User: The target is a DUF211 domain-containing protein from unclassified Candidatus Micrarchaeota.

Target sequence: MSMHRAWLRSSTYKKRYSMVKVKLLVLDVMKPIDPGTIELSKSLNELPDVHLVDITITEVERKVEAIKILIEGTDLNYEAIRKLLERHGASIHNVERVTTNKV

Starting nanobody, numbered sequentially along the chain: QVKLQESGGGLVQPGESLTLSCAVSVRDGLVYAMGWYRQAPGKQREMVASILLSGFTDYLDSVKGRFTVSRDNTKNTVKLQMNSLKPEDTAIYYCNAGILGSPSTYEYWGQGTQVTVSS

Co-folded model of the target and the binder:
Amino acid sequence: MSMHRAWLRSSTYKKRYSMVKVKLLVLDVMKPIDPGTIELSKSLNELPDVHLVDITITEVERKVEAIKILIEGTDLNYEAIRKLLERHGASIHNVERVTTNKV
Amino acid sequence: QVKLQESGGGLVQPGESLTLSCAVSVRDGLVYAMGWYRQAPGKQREMVASILLSGFTDYLDSVKGRFTVSRDNTKNTVKLQMNSLKPEDTAIYYCNAGILGSPSTYEYWGQGTQVTVSS
């Protein structure tokens, strides 16, 4: 079965084709002190389609940090980002900003 | 604390070019996004071009191929090269900047610069 070819036969393929992708995320995250921001930033940059990661510490408490993570990319996978953060003991408390674009 | 200074607007003939420039002065924070919006009389403000810190750009469909946005991250300056201008490009053009500060992200606008393409 080829849904792909049926869409190409439609005269609307190029005019109505829309691929909306996530280009920017700004996340409010709580994490344990370890791993530090450098290690976490490197881990996030290893994900597919991630081009830039910026991490700012907004508040420090005894065992945890509140951080703000800015991620830029071409087709960001929120679930993959969330799972990576969870593997490091971090949790997303808020998605402050999202930018999408048609490709 | 944050200042946006726009320049480069004016009156031109169809087919001519203009370059808009905007310098973003910020003491603290990261300018993660910059861009240009426009508003014609009686119309809603619309995004014309944007550019992220990584260099990724986005354009309004009607200006693709004619307009080019670029940024200088060391000076936090964004430019819009507008080629093959048409009367429908007539509008007030606004510089826009997204700044990652503490504790949040903030959005700032310039005062606008008039671009008029005569018919």

Reply: All structures and outcomes here are computed rather than measured, with changes in binding taken from how a structure prediction model scores each variant's interface.

User: What happens with phenylalanine in place of the binder's Leu52, a CDR2 residue that rests against the target's Glu72?

Reply: The variant ranks worse than the starting design, and the model cannot place it reliably on the target. A rigid aromatic ring may fit poorly in the space that leucine occupies.

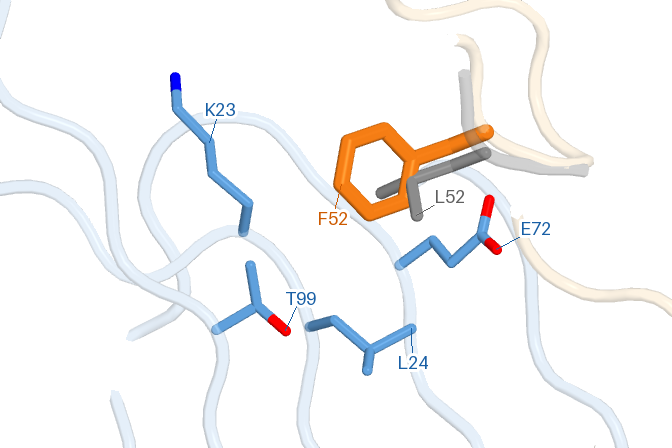
Phenylalanine in place of binder Leu52 near target Lys23, Leu24, Glu72 and Thr99, with the old side chain gray, the new one orange and target residues blue. Dashes in these pictures mark polar contacts in a single prediction; only those that persist from model to model count as bonds in the text.

User: And arginine in place of Ser54? This CDR2 serine touches the target's Leu52 and Glu72, with side-chain and backbone hydrogen bonding to the glutamate.

Reply: That is expected to reduce affinity, and no dependable binding arrangement emerges. Arginine can pair with glutamate, but it is probably too long to reproduce serine's close hydrogen bonding.

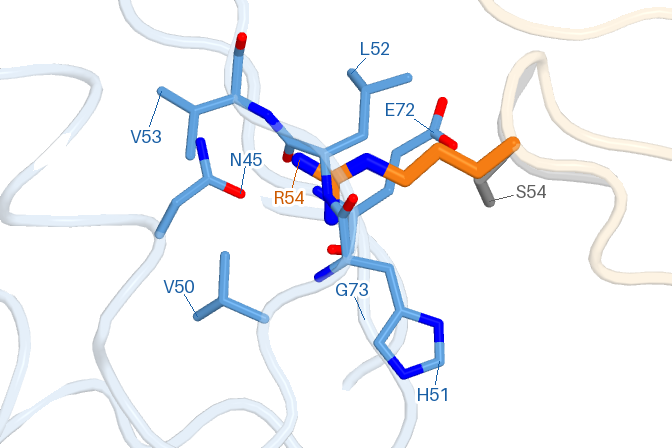
Arginine in place of Ser54, overlaid on the earlier pose, near target His51, Leu52 and Glu72.

User: Between those positions, the binder's Leu53 lies against the target's Leu52 and makes a backbone hydrogen bond to Glu72. How does phenylalanine do there?

Reply: It is inferior by the score, with an uncertain placement on the target. The larger ring might disturb the leucine-to-leucine fit and pull the backbone away from Glu72.

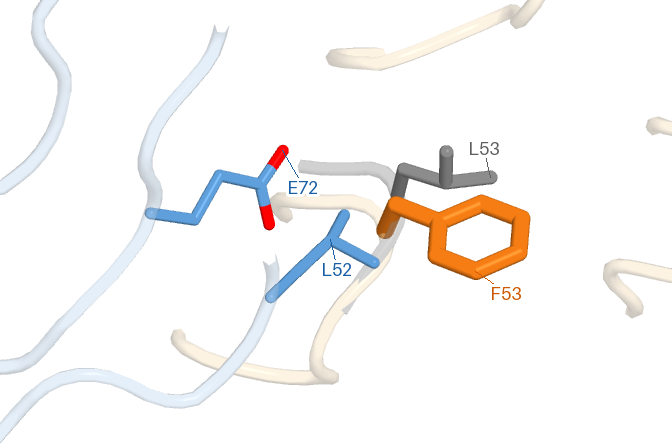
Phenylalanine in place of Leu53, beside target Leu52 and Glu72.

User: What about tryptophan in place of Tyr32 together with glutamate in place of Pro103? Tyr32, in CDR1, contacts the target's Leu24, Leu70 and Arg97 and hydrogen bonds to that arginine. Pro103, in CDR3, makes a backbone hydrogen bond to the target's Lys68.

Reply: The pair is expected to hurt binding, and the modelled complex is unreliable. Tryptophan adds bulk and lacks tyrosine's hydroxyl, which could matter, but the effects of the two substitutions cannot be separated.

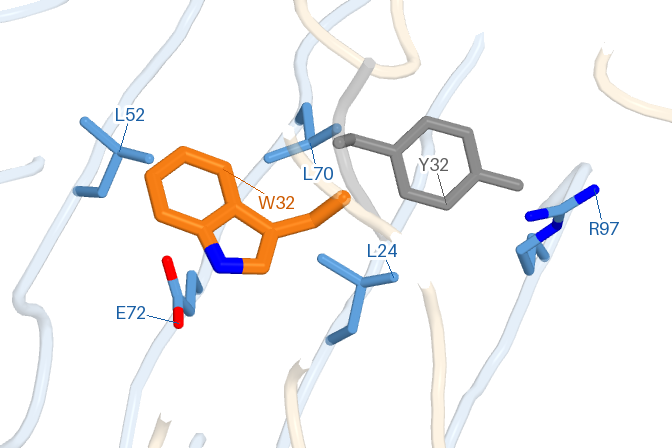
Tryptophan in place of Tyr32, near target Leu24, Leu70 and Arg97.

User: Back at the binder's Leu52, which touches the target's Glu72, what does histidine do?

Reply: Histidine ranks worse, leaving the nanobody without a well-defined position. Its ring could hydrogen bond to glutamate, but like phenylalanine it may be the wrong shape here.

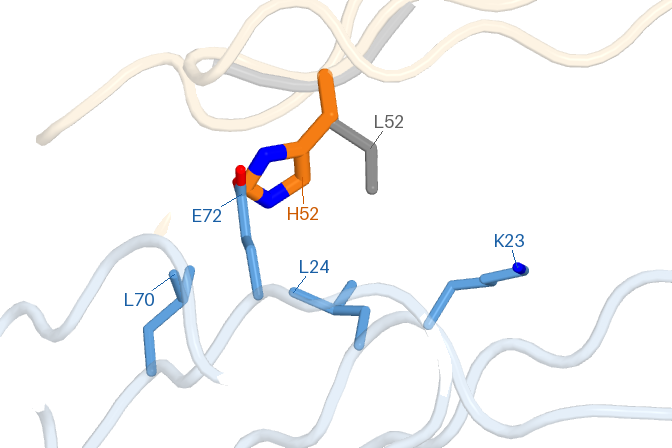
Histidine in place of binder Leu52, overlaid on the earlier pose, near target Lys23, Leu24, Leu70 and Glu72.

User: And arginine in place of that same leucine, putting a positive charge near the target's Glu72?

Reply: Affinity is expected to fall, and again there is no trustworthy pose. Taken together, the replacements suggest that leucine's compact, branched, nonpolar shape matters more than a polar partner for Glu72. The starting design remains the best design so far.

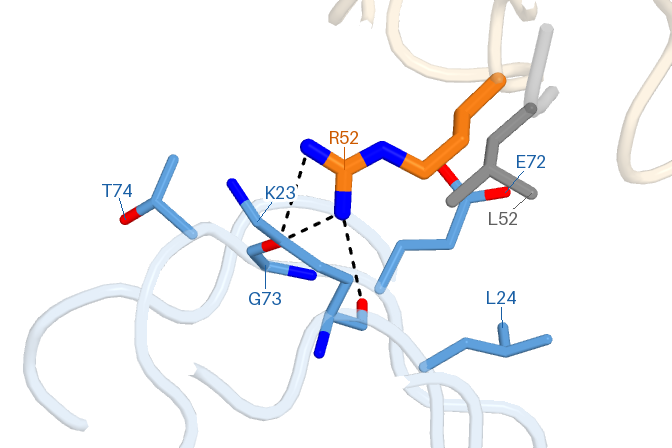
Arginine in place of binder Leu52, near target Lys23, Leu24 and Glu72.

User: Glu107 in CDR3 has no consistent contact with the target. What about aspartate in its place?

Reply: This is expected to enhance affinity, and the variant becomes the best design so far. Asp107 forms a salt bridge with the target's Arg97. The charge is unchanged, so the shorter, less flexible side chain probably holds it in a better position.

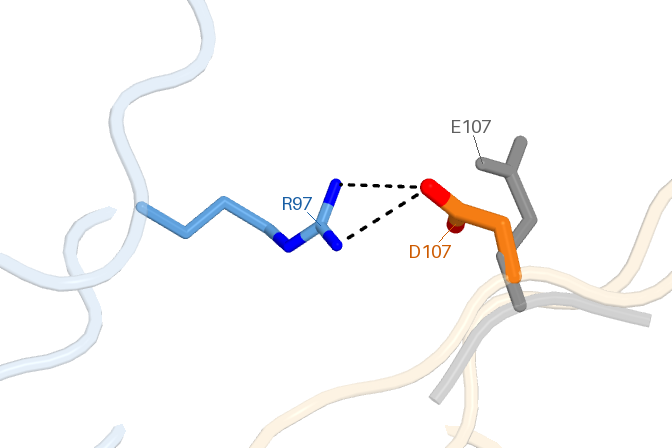
Aspartate in place of Glu107, with target Arg97.

User: On that design, how about isoleucine in place of Phe56 and methionine in place of Asp58, both in CDR2? Phe56 sits against the target's His51, Gly73 and Thr74, while Asp58 hydrogen bonds to its Asn101.

Reply: The combination is superior by the score, and both substitutions carry forward. Ile56 stays against His51 and Gly73. Met58 gives up the hydrogen bond but lies along the target's Lys23, Thr99 and Asn101. Broader packing and the removal of a charge that is costly to bury may explain the gain, though neither substitution can be credited alone.

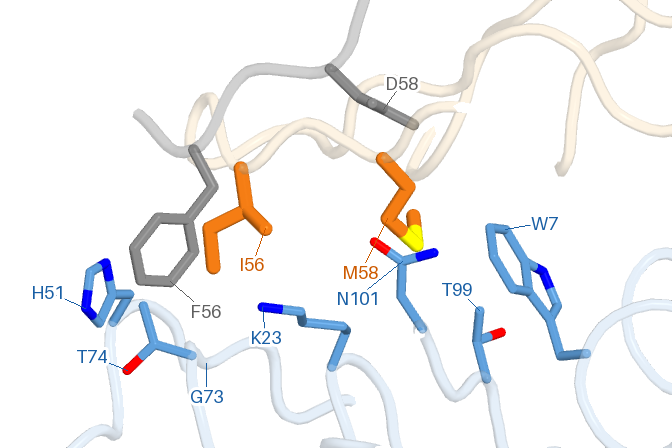
Isoleucine in place of Phe56 and methionine in place of Asp58, near target Lys23, His51, Gly73, Thr99 and Asn101.

User: Leu30 in CDR1 leans on the target's Asp54. What does alanine in its place do?

Reply: It ranks far worse than the best design so far, and the model no longer settles on a pose. Leucine's contact looks modest, but its bulk may support the edge of the interface or the shape of CDR1 in a way a methyl group cannot.

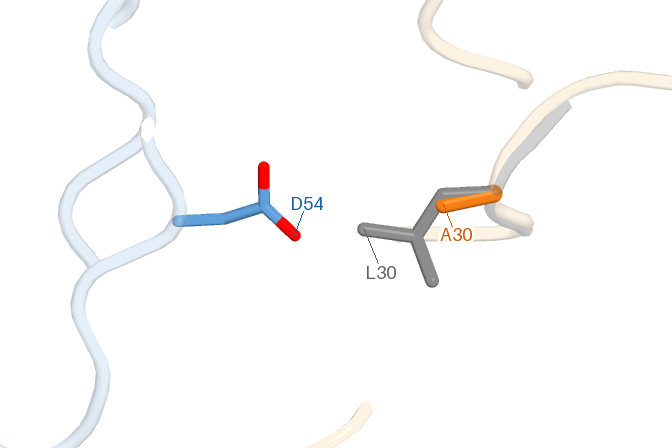
Alanine in place of Leu30, overlaid on the earlier pose, with target Asp54.

User: What about arginine in place of Tyr106, a CDR3 residue that only grazes the target's Arg97?

Reply: This is expected to help binding, so it joins the best design so far. Arg106 also just brushes Arg97, and the binder's Ser104 loses its hydrogen bond to the target's Glu96. The contacts do not explain the improvement.

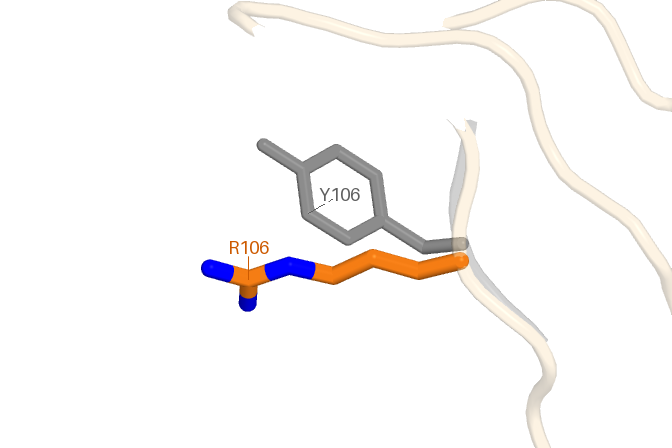
Arginine in place of Tyr106, with no target residue close enough to be drawn.

User: How does phenylalanine fare in place of Leu30, against the target's Asp54?

Reply: A large drop in affinity is expected. Phe30 hardly reaches Asp54, and the binder's Leu100 loses contact with the target's Leu70, although binder Lys64 gains a hydrogen bond to the backbone of target Lys102. These distant changes suggest that the nanobody shifts, and that position 30 needs a particular shape as well as bulk.

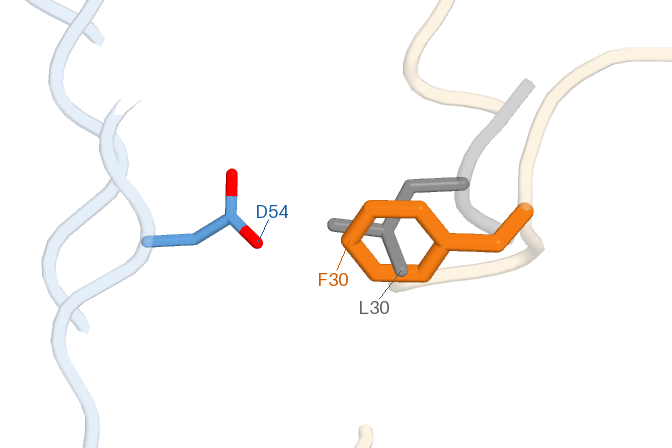
Phenylalanine in place of Leu30, with target Asp54.

User: And leucine in place of Tyr32, the residue that contacts the target's Leu24 and Leu70 and hydrogen bonds to Arg97?

Reply: The variant is far inferior by the score and has no reliable placement. Leucine is hydrophobic but offers neither the flat ring nor the hydroxyl. Tyrosine probably suits this spot because it serves both the nonpolar patch and the arginine.

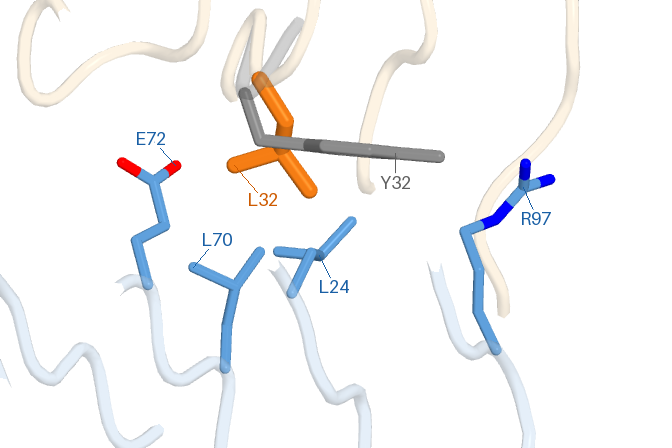
Leucine in place of Tyr32, overlaid on the earlier pose, near target Leu24, Leu70 and Arg97.

User: Next door in CDR1, Ala33 makes no lasting contact with the target. What happens with serine in its place?

Reply: Serine ranks better and is kept in the best design so far. It makes no lasting contact either, so the interface offers no direct explanation. An effect on the loop around Tyr32 is possible but speculative.

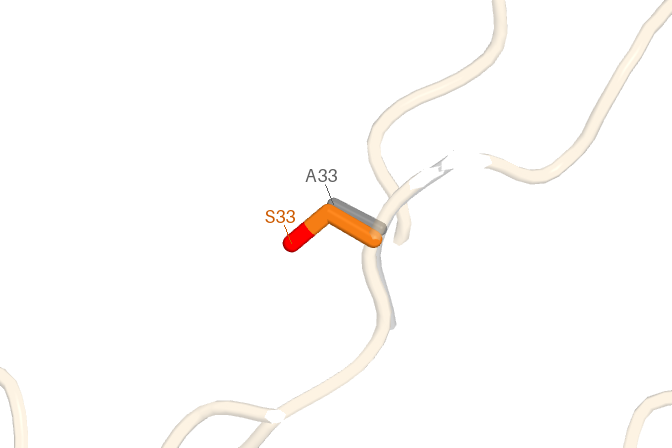
Serine in place of Ala33, with no target residue close enough to be drawn.

User: What about proline in place of Leu30, the residue next to the target's Asp54?

Reply: Proline is expected to reduce affinity. Pro30 has no stable contact with the target, and the binder's Leu100 comes away from target Lys68, while the binder's Leu52 picks up target Leu24. Like alanine and phenylalanine, proline seems unable to reproduce the fit that leucine provides.

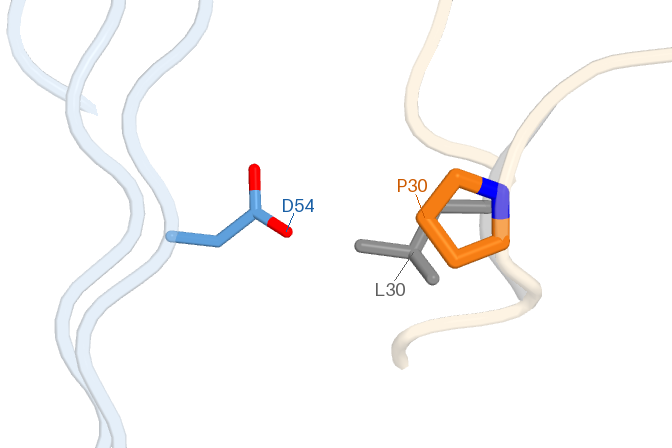
Proline in place of Leu30, with target Asp54.

User: Consider histidine in place of Ile56 with asparagine in place of Pro103. In the best design so far, Ile56 touches the target's His51, Glu72, Gly73 and Thr74, and Pro103 keeps its backbone hydrogen bond to Lys68.

Reply: Together they rank far worse, and the predicted docking becomes uncertain. A polar ring may replace isoleucine's packing poorly, or asparagine may loosen CDR3. This variant cannot distinguish those possibilities.

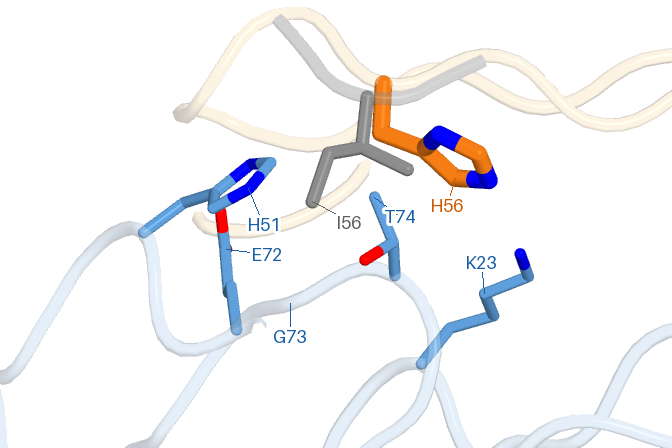
Histidine in place of Ile56, near target His51, Glu72, Gly73 and Thr74.

User: What about alanine in place of Tyr32 plus asparagine in place of Leu53? The tyrosine meets the target's Leu24, Leu70 and Arg97, and the leucine meets its Leu52 and Glu72.

Reply: This is expected to hurt binding badly, and the model finds no convincing arrangement. Alanine removes the ring and hydroxyl, while asparagine puts a polar group against a target leucine. Either or both could be responsible.

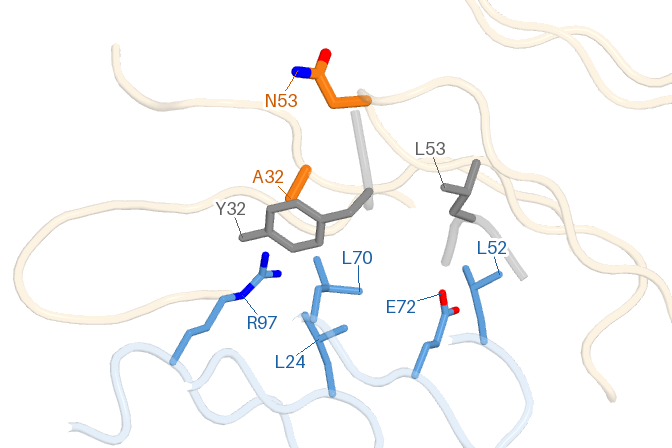
Alanine in place of Tyr32 and asparagine in place of Leu53, near target Leu24, Leu52, Leu70, Glu72 and Arg97.

User: How does isoleucine in place of Pro103 do on its own, given that residue's backbone hydrogen bond to the target's Lys68?

Reply: It ranks about level with the best design so far and is not adopted. Ile103 keeps the hydrogen bond, presumably because that bond does not depend on the side chain.

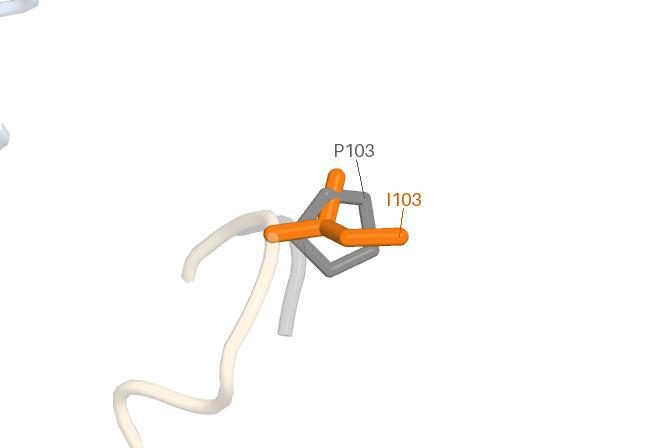
Isoleucine in place of Pro103, with no target residue close enough to be drawn.

User: And serine in place of the same proline, beside the target's Lys68?

Reply: Predicted affinity is essentially unchanged, so proline stays. Ser103 also preserves the backbone bond. This tolerance hints that the substitutions at 32 and 56 drove the losses in the earlier pairs involving Pro103, though glutamate and asparagine are untested alone at 103.

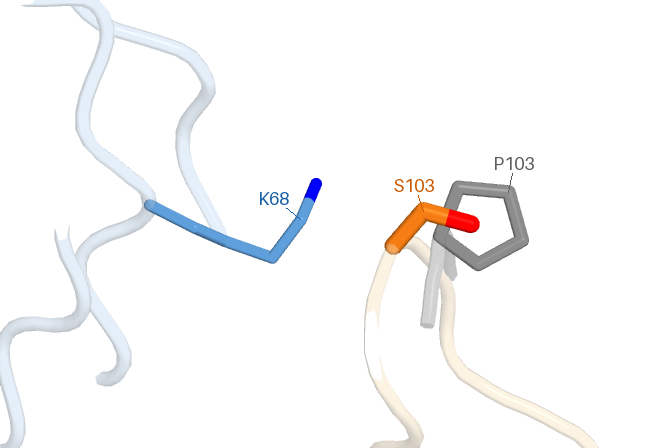
Serine in place of Pro103, with target Lys68.

User: Which design is best overall, and what does this target want from a binder?

Reply: The best design carries Ser33, Ile56, Met58, Arg106 and Asp107. It ranks far better than the start and has a confidently predicted interface.

Its sequence: QVKLQESGGGLVQPGESLTLSCAVSVRDGLVYSMGWYRQAPGKQREMVASILLSGITMYLDSVKGRFTVSRDNTKNTVKLQMNSLKPEDTAIYYCNAGILGSPSTRDYWGQGTQVTVSS

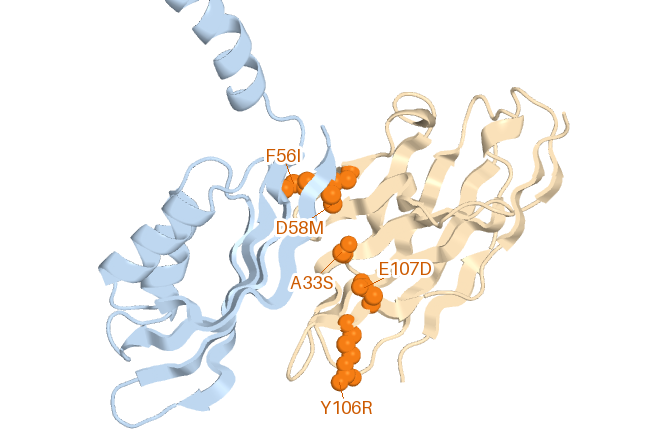
The final complex, with the target pale blue, the binder pale orange and the side chains that differ from the start as orange spheres.

The predictions favor a binder that covers the target's strands with closely fitting side chains. In CDR1, that means Tyr32 on the target's Leu24, Leu70 and Arg97, and Leu30 against its Asp54. In CDR2, they favor leucines at 52 and 53 and a small hydrogen-bonding serine at 54, gathered around the target's Leu52 and Glu72. Nonpolar Ile56 and Met58, favored as a pair, extend the packing toward target His51, Lys23 and Thr99.

In CDR3, a short acidic side chain at 107 is favored for pairing with the target's Arg97. Leu100 rests on target Lys68 and Leu70, and Thr105 hydrogen bonds to target Glu96 and Arg97, though neither is varied here. Position 103 contributes through its backbone and accepts isoleucine or serine. Ser33 and Arg106 are favored for reasons the contacts leave open.

The predictions argue against replacing Tyr32 or Leu30, putting rings at binder positions 52 or 53, or placing arginine at 52 or 54 simply because the target's Glu72 is nearby.